# Shaping a minibinder against a fungal BMT5-like protein

The target is a 25S rRNA (uridine-N(3))-methyltransferase BMT5-like domain-containing protein from Fungi incertae sedis, and the binder is a helical protein of 64 residues.

Target sequence: MSKLPPPPYNDQDTILLVGEANFSFAKSLALEILNRGDTMTATTLDSFSTMTEKYTEAQENVKELEEAGATVLFEVDATKLDKIKSFKGKRFSKIIFNFPHAGASIKDQHRNIISNQKLIRSFFESAAPFLTDTDQGDKKAGEIHVTLKSGQPYDMWNIKRLATGTGLLGVKTSFPFRPEQYSGYEHRRTIGYKEGVSQGGNAEIKNKNPKTFVFVKKMVKEADVAKEQESANIKKRKRAGEDLSDDDE

Starting binder sequence: MIEELVELLANQRAVELYLRIGGSEEALRRVLERLREAGMSESEVKVAAWRYRRVKRREEARRR

Structure prediction before any mutation:
Amino acid sequence: MSKLPPPPYNDQDTILLVGEANFSFAKSLALEILNRGDTMTATTLDSFSTMTEKYTEAQENVKELEEAGATVLFEVDATKLDKIKSFKGKRFSKIIFNFPHAGASIKDQHRNIISNQKLIRSFFESAAPFLTDTDQGDKKAGEIHVTLKSGQPYDMWNIKRLATGTGLLGVKTSFPFRPEQYSGYEHRRTIGYKEGVSQGGNAEIKNKNPKTFVFVKKMVKEADVAKEQESANIKKRKRAGEDLSDDDE
Amino acid sequence: MIEELVELLANQRAVELYLRIGGSEEALRRVLERLREAGMSESEVKVAAWRYRRVKRREEARRR
């Protein structure tokens, strides 16, 4: 068997991470895969104090990220990225949301599914405008990466339909998420890790066959844009050939 | 000469720089200043320094 493909992130990416818990994924990505942090913005919904209460390792991870040049932001709501003043005018080639969860203590399975679907749809709507776009002069088309566990209830979230349902995104591909490719990554629950009680954080997600889904900005009427350009070119050529009477500017 | 050291760091050859300057922070400081003079941004200089210091830590840990 050939070796598995490496993670699809490299040092030419400008990366936004949302929904980090202990920042161990961000740290692994910046330090071990990108070998730079200055192109990364890593964020969490938690305040700094909440994060340090939940995850004893997180403060050191943040320190290492900042030393590598990364921007680390707290209290960032992934569904309201347009409210972040420092993001004005920025675009990212990768926006990554690993293991999103609304965090509500909803025992009703159907209401829990709806709650998480609302989170993910709102995230897609929030993030799509921040993707790099070759039609706007960027080097490459940006991608949204969302990692989910497989099986129930995650399959019922129907993430591909959530993305296409926004009208902003299309499905590009998916690939297995392999935690072992991220040296130093330690998955943590959103309710916090308890040493001696909560063991094998990455083992917890490995048994759930996690998958990363990749979405791209839907080309705004690619056929319509091409048709508009062709019509404009025809009109320009006709006017240029007969232009002596067309001075109404 | 210092221009050679600058070229090593600018091209992400931090291991070779470490071998040449023996972990000297003073020599690193001089190389970083030359990178700034050559037009490298403060962000890029900070990343270059960070890459070198990661190499230094790894190499010094292996020798222990």
């Amino acid at each position: 068997m050939s070796k598995l493909p490496p993670p699809p992130y490299n040092d030419q990416d400008t990366i936004l991470l949302v929904g980090e818990a202990n920042f161990s994924f961000a740290k692994s990505l910046a330090l071990e895969i990108l070998n730079r942090g200055d192109t990364m913005t890593a964020t969490t919904l938690d305040s700094f104090s909440t994060m340090t209460e939940k995850y004893t390792e997180a403060q050191e991870n943040v320190k290492e990220l900042e030393e590598a040049g990364a921007t680390v932001l707290f209290e960032v709501d992934a569904t309201k990225l347009d409210k972040i003043k420092s993001f004005k005018g920025k675009r990212f080639s990768k926006i990554i949301f690993n293991f999103p969860h609304a965090g509500a203590s909803i025992k009703d399975q159907h209401r829990n599914i709806i709650s998480n679907q609302k989170l993910i749809r709102s995230f897609f709507e929030s993030a799509a405008p921040f993707l790099t776009d070759t039609d706007q002069g960027d080097k490459k088309a940006g991608e949204i990466h969302v990692t989910l566990k497989s099986g129930q209830p995650y399959d019922m979230w129907n993430i591909k339909r959530l993305a296409t349902g926004t009208g902003l995104l299309g499905v590009k591909t998916s690939f297995p998420f392999r935690p072992e490719q991220y040296s130093g990554y330690e998955h943590r629950r959103t309710i916090g890790y308890k040493e001696g009680v909560s063991q094998g954080g990455n083992a917890e997600i490995k048994n759930k066959n996690p998958k990363t889904f990749v979405f791209v900005k839907k080309m705004v009427k690619e056929a319509d844009v091409a048709k508009e350009q062709e019509s404009a070119n025809i009109k320009k050529r006709k006017r240029a050939g007969e232009d002596l009477s067309d001075d109404d500017e | 000469m210092i221009e050679e050291l600058v070229e090593l760091l600018a091209n992400q050859r931090a291991v070779e720089l470490y071998l040449r300057i023996g972990g000297s922070e003073e020599a690193l400081r001089r190389v970083l200043e030359r990178l700034r003079e050559a037009g490298m941004s403060e962000s890029e200089v900070k990343v270059a320094a960070w890459r070198y210091r990661r190499v230094k830590r790894r190499e010094e840990a292996r020798r222990r």

The site combines target helix residues, including L31, E32 and A68, with a polar loop carrying N35, R36 and D38. The starting binder meets it with helix 4. Binder S43 hydrogen-bonds to target D38, V47 rests on target R36 and D38, and W50 lies against target L31, N35, E67 and A68. Further along, binder R51 hydrogen-bonds to the backbone of target N35, while R54 engages target L31 and E32.

All structures and binding effects described here are computed, and none is measured experimentally.

## Helix 4 and the charged loop

Variant 1 carries M40V + S43N, and its predicted engagement with the target improves on the starting design. Binder position 40, in a loop, makes no lasting contact as either residue, and N43 keeps the hydrogen bond that serine makes to target D38. Salt bridges appear from binder E44 to target R36 and from binder R51 to target D11, while V47 loses its packing against target D38. The new bridges may explain the gain, but neither mutation can be credited alone. Both carry forward into the running best.

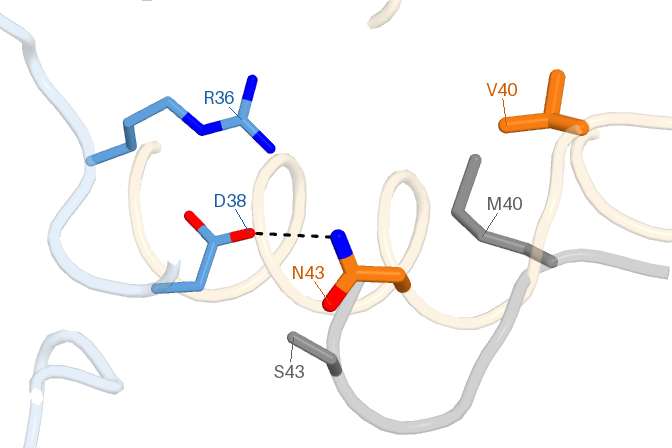
M40V + S43N near target R36 and D38, with old side chains in gray, new ones in orange and target residues in blue. Only one of the repeated predictions is pictured each time, with dashes for its possible hydrogen bonds; the description keeps to bonds found in a majority of the models.

Variant 2, V15L + E44L, is predicted to destabilize the complex severely. Binder V15, in helix 2, has no persistent target contact, whereas leucine at 44 removes the charge that pairs with target R36. The variant cannot be placed reliably on the target, so the lost bridge and a disturbance within the binder both remain possible causes.

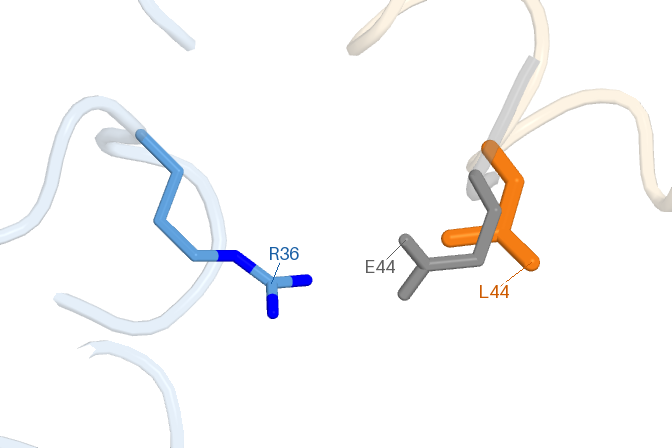
Binder E44L beside target R36.

Variant 3, W50F + R51L, ranks far below the running best in the predictions. Phenylalanine offers less surface than tryptophan to target L31, N35 and A68. Leucine cannot reproduce the salt bridge from R51 to target D11 or its hydrogen bond to the target N35 backbone. No dependable binding arrangement emerges, and either loss could matter.

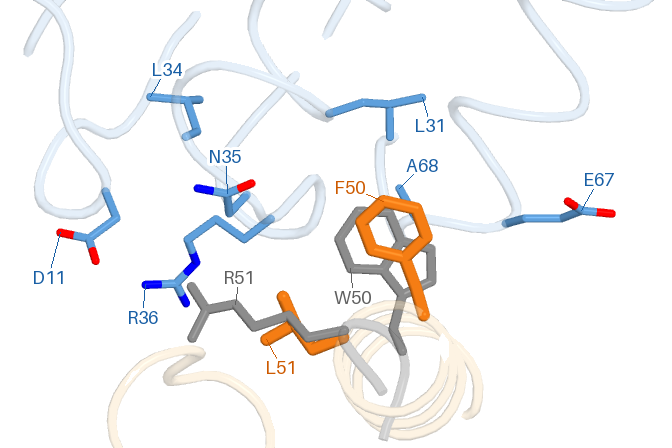
W50F + R51L among target D11, L31, N35, R36 and A68.

Variant 4, Q12H + R51H, is expected to bind far less tightly than the running best. Binder loop residue Q12 only grazes target D11 beforehand. Histidine at 51, shorter than arginine and mostly neutral, probably gives up the bridge to that aspartate, though the variant's position is too uncertain to show its contacts.

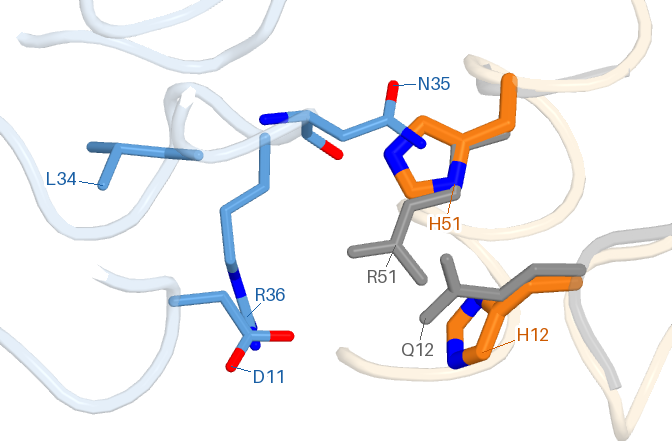
Q12H + R51H overlaid on the earlier pose, near target D11, L34, N35 and R36.

## Along the contact face of helix 4

In variant 5, W50I + R54I sharply reduces predicted target engagement. The broad ring lying on target L31, N35 and A68 disappears, along with the arginine that pairs with target E32 and hydrogen-bonds to the L31 backbone. Compact, nonpolar isoleucine seems a poor substitute in either role, but no trustworthy pose is available and the two effects cannot be separated.

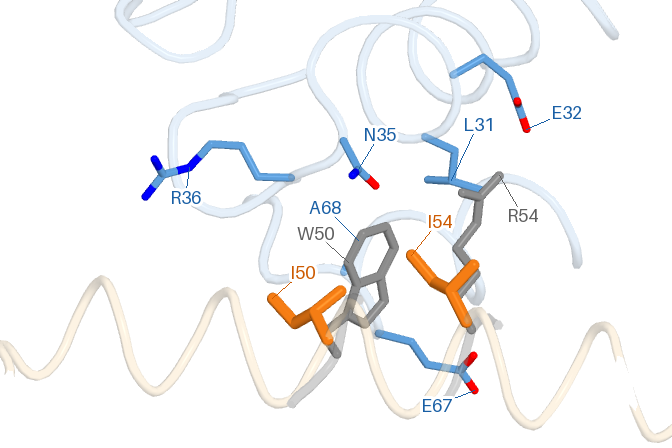
W50I + R54I superimposed on the earlier pose, with target L31, E32, N35 and A68.

Variant 6, V47S + R51V, leaves the computed stability of the complex about unchanged. The binder nevertheless shifts. Where V47 leans on target R36, S47 hydrogen-bonds to target D38 and the backbones of G37 and A68. Binder N43 moves from target D38 to G69 and T71.

Against these gains, V51 merely brushes target N35, giving up the bonds of arginine. Binder E44 also loses its bridge to target R36, and R54 its packing on target L31. Gains and losses plausibly cancel, and the running best stays.

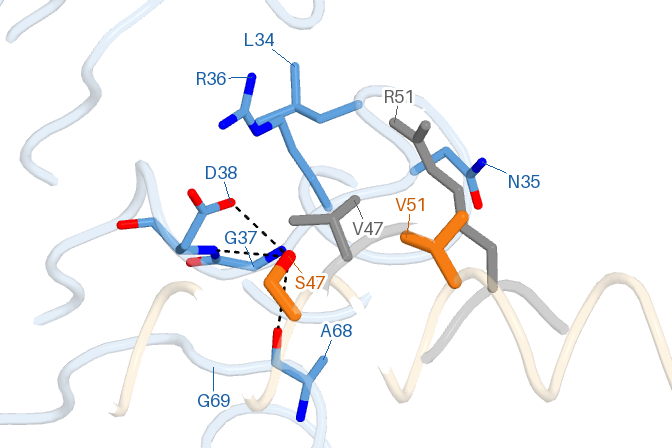
V47S + R51V facing target N35, R36, G37, D38 and A68.

The predictions place variant 7, E44D + R54Y, far below the running best. Aspartate keeps the charge at 44 but has less reach toward target R36, and tyrosine cannot form the salt bridge with target E32. Both ion pairs may suffer, although no credible pose confirms this.

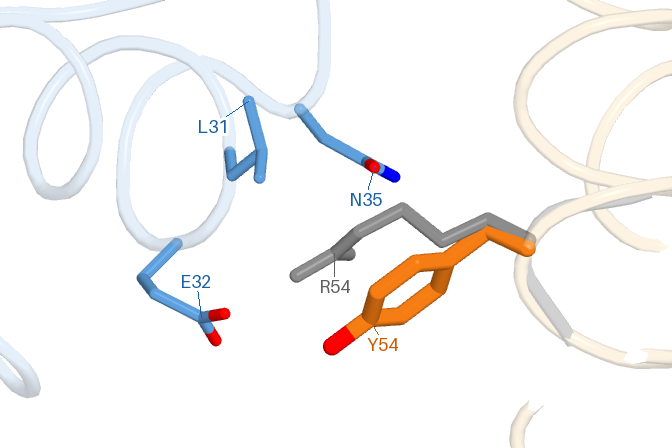
R54Y set on the earlier pose, next to target L31, E32 and N35.

With N43R + R54I, variant 8 is modelled to bind much more weakly than the running best. A long cation replaces the asparagine bonded to target D38, and isoleucine removes the polar links to target L31 and E32. The binding geometry is unresolved. Every replacement of R54 accompanies a large loss, which suggests it matters, though it never changes alone.

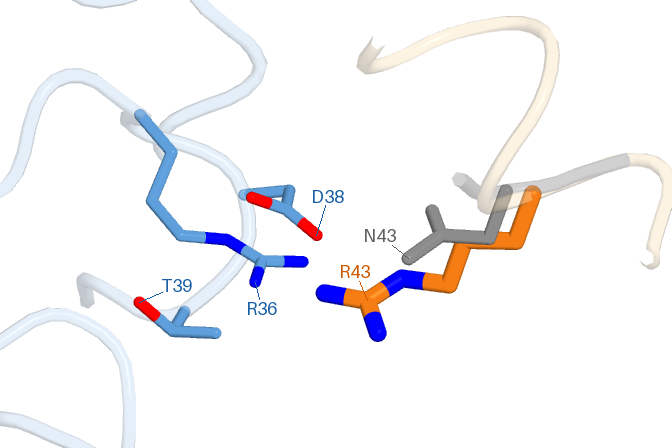
N43R mapped onto the earlier pose, near target R36, D38 and T39.

Variant 9, V47S + R51Q, improves predicted engagement relative to the running best. As in variant 6, S47 trades packing on target R36 for hydrogen bonds to G37, D38 and A68, and binder N43 moves to target G69 and T71. The E44 bridge and R54 packing are again lost.

The two variants differ only at 51, so glutamine accounts for the advantage over valine. It keeps the hydrogen bond to the target N35 backbone and, unlike arginine, brings no positive charge near target R36. That combination appears to make the bridge to target D11 dispensable. Both mutations join the running best.

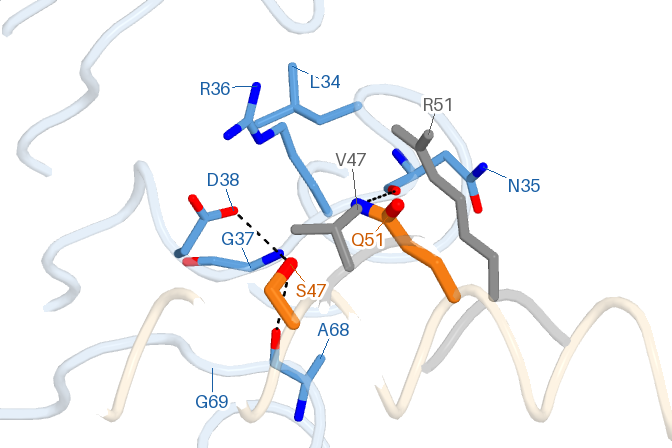
V47S + R51Q alongside target N35, R36, G37, D38 and A68.

## Around target N35, R36 and D38

Variant 10, R29E + E44L, is predicted to destabilize the complex. Binder position 29, in helix 3, has no stable contact before or after. E44 in the running best packs against target D38 despite their like charges, while L44 only skims target R36 and D38. Binder E7 gains a bridge to target R36 but also nears the negative D38, and R54 loses its bridge to target E32. These costs may outweigh the relief of repulsion at 44.

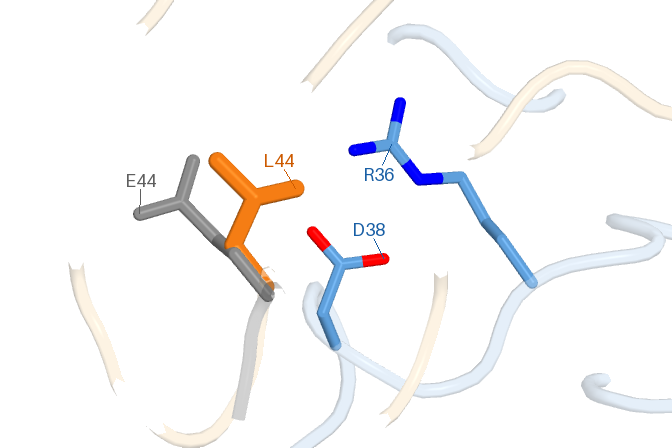
Binder E44L with target R36 and D38.

Variant 11, V31I + Q51R, falls far below the running best in computed ranking. Binder position 31 stays out of steady contact. The restored arginine touches target N35 without the backbone hydrogen bond of glutamine and puts its charge near target R36. This fits a preference for glutamine, though an internal effect of binder I31 cannot be excluded.

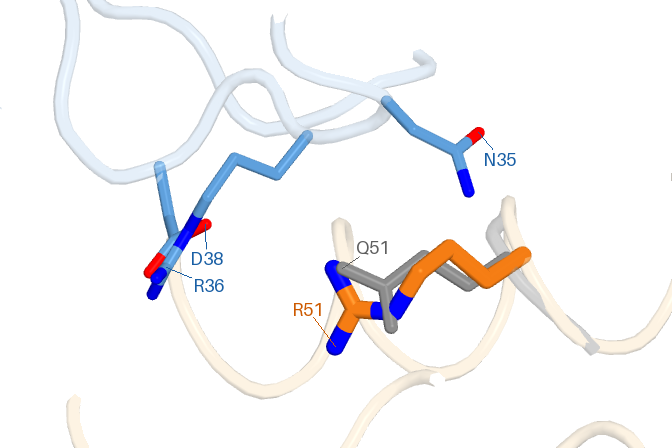
Binder Q51R near target N35, R36 and D38.

Variant 12, E44D + Q51M, has much weaker predicted binding than the running best. Aspartate shortens the side chain resting on target D38 while keeping the like charge, and the methionine side chain cannot donate a hydrogen bond to target N35. Both are plausible costs, but the binder finds no well-defined placement.

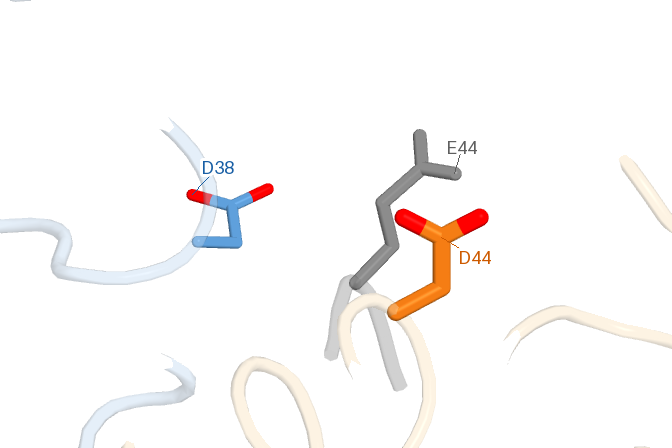
Binder E44D next to target D38.

In variant 13, Q12R + S47V reduces modelled target engagement. R12 turns a glancing contact into a salt bridge with target D11 and a hydrogen bond to the target L34 backbone, though it sits near the positive R36. V47 packs against target R36 and D38 but loses the hydrogen bonds of serine. Binder N43 returns from target G69 and T71 to D38, and E44 regains target R36. The added salt bridges apparently do not compensate for the network around S47.

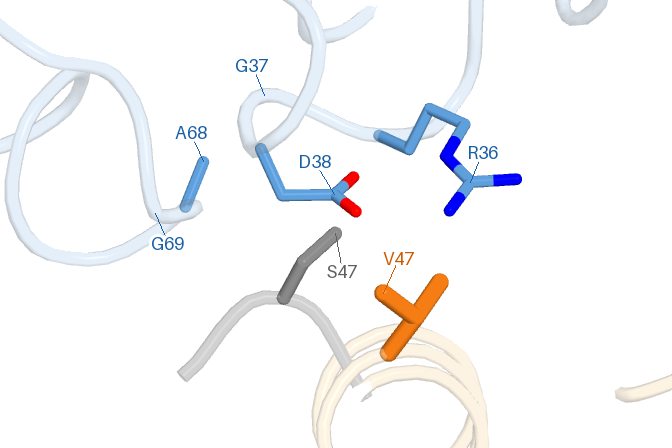
Binder S47V opposite target R36, G37, D38, A68 and G69.

Variant 14, N43L + E44R, is computed to destabilize the complex greatly. Leucine cannot make the hydrogen bonds of asparagine to target G69 and T71, while arginine reverses the charge beside target D38. Without a reliable pose, this variant alone cannot show which change is responsible.

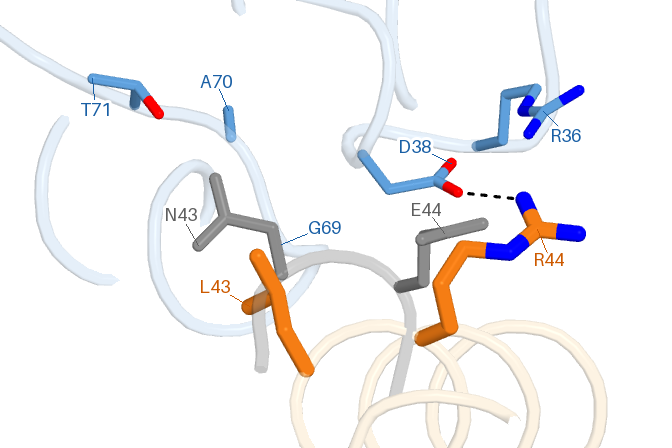
N43L + E44R near target R36, D38, G69 and T71.

The predictions put variant 15, L9A + E44R, above the running best. Binder position 9, in helix 1, has no sustained target contact as either residue. R44 keeps the packing on target D38 without the repulsion between acids, although it forms no salt bridge and lies near target R36. Binder Q12 gains a hydrogen bond to target R36, and N43 adds packing on target D38. The charge reversal may help, but its effect is not separated from L9A. Its tolerance here points to N43L as the likelier problem in variant 14. L9A and E44R are both kept.

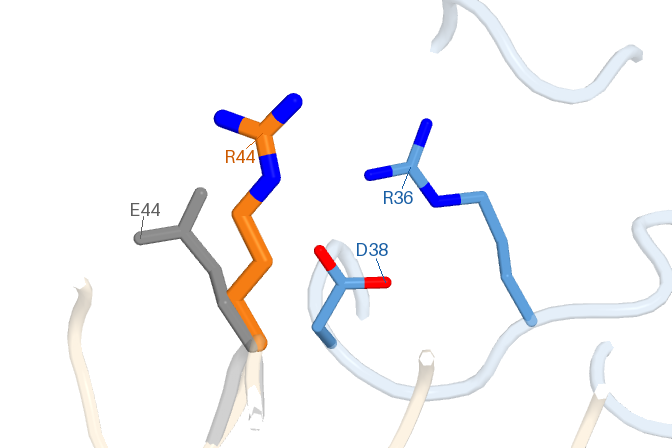
Binder E44R with target R36 and D38.

## The assembled interface

Variant 15 is the overall best, carrying L9A + M40V + S43N + E44R + V47S + R51Q. It is predicted to be far better than the starting design, and its interface is modelled with confidence.

Final binder sequence: MIEELVELAANQRAVELYLRIGGSEEALRRVLERLREAGVSENRVKSAAWQYRRVKRREEARRR

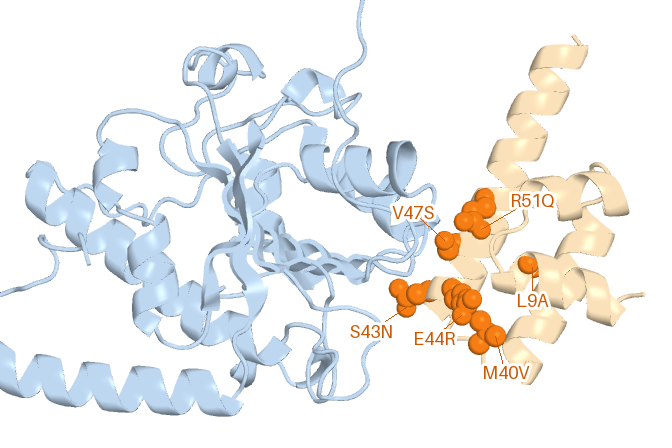
The whole final complex, with the target in pale blue, the binder in pale orange and side chains that differ from the start as orange spheres.

The predictions favor a helix that offers neutral hydrogen-bonding side chains to the target's exposed backbone. Binder N43 reaches target G69 and T71, the small S47 bonds to target G37, D38 and A68, and Q51 bonds to target N35. They also favor keeping a large aromatic at binder position 50, over target L31, N35 and A68, and arginine at 54, linked to target L31, E32 and N35. Binder Q12, R44 and K46 add contacts with target R36, D38 and G69, respectively.

The changes to avoid, inferred from paired mutations, are shrinking W50, replacing R54, putting leucine or arginine at 43, and putting leucine or aspartate at 44. Once S47 and Q51 are in place, the predictions also disfavor nonpolar residues at either position and a return to arginine at 51. On this surface they tend to favor well-placed hydrogen bonds over extra salt bridges.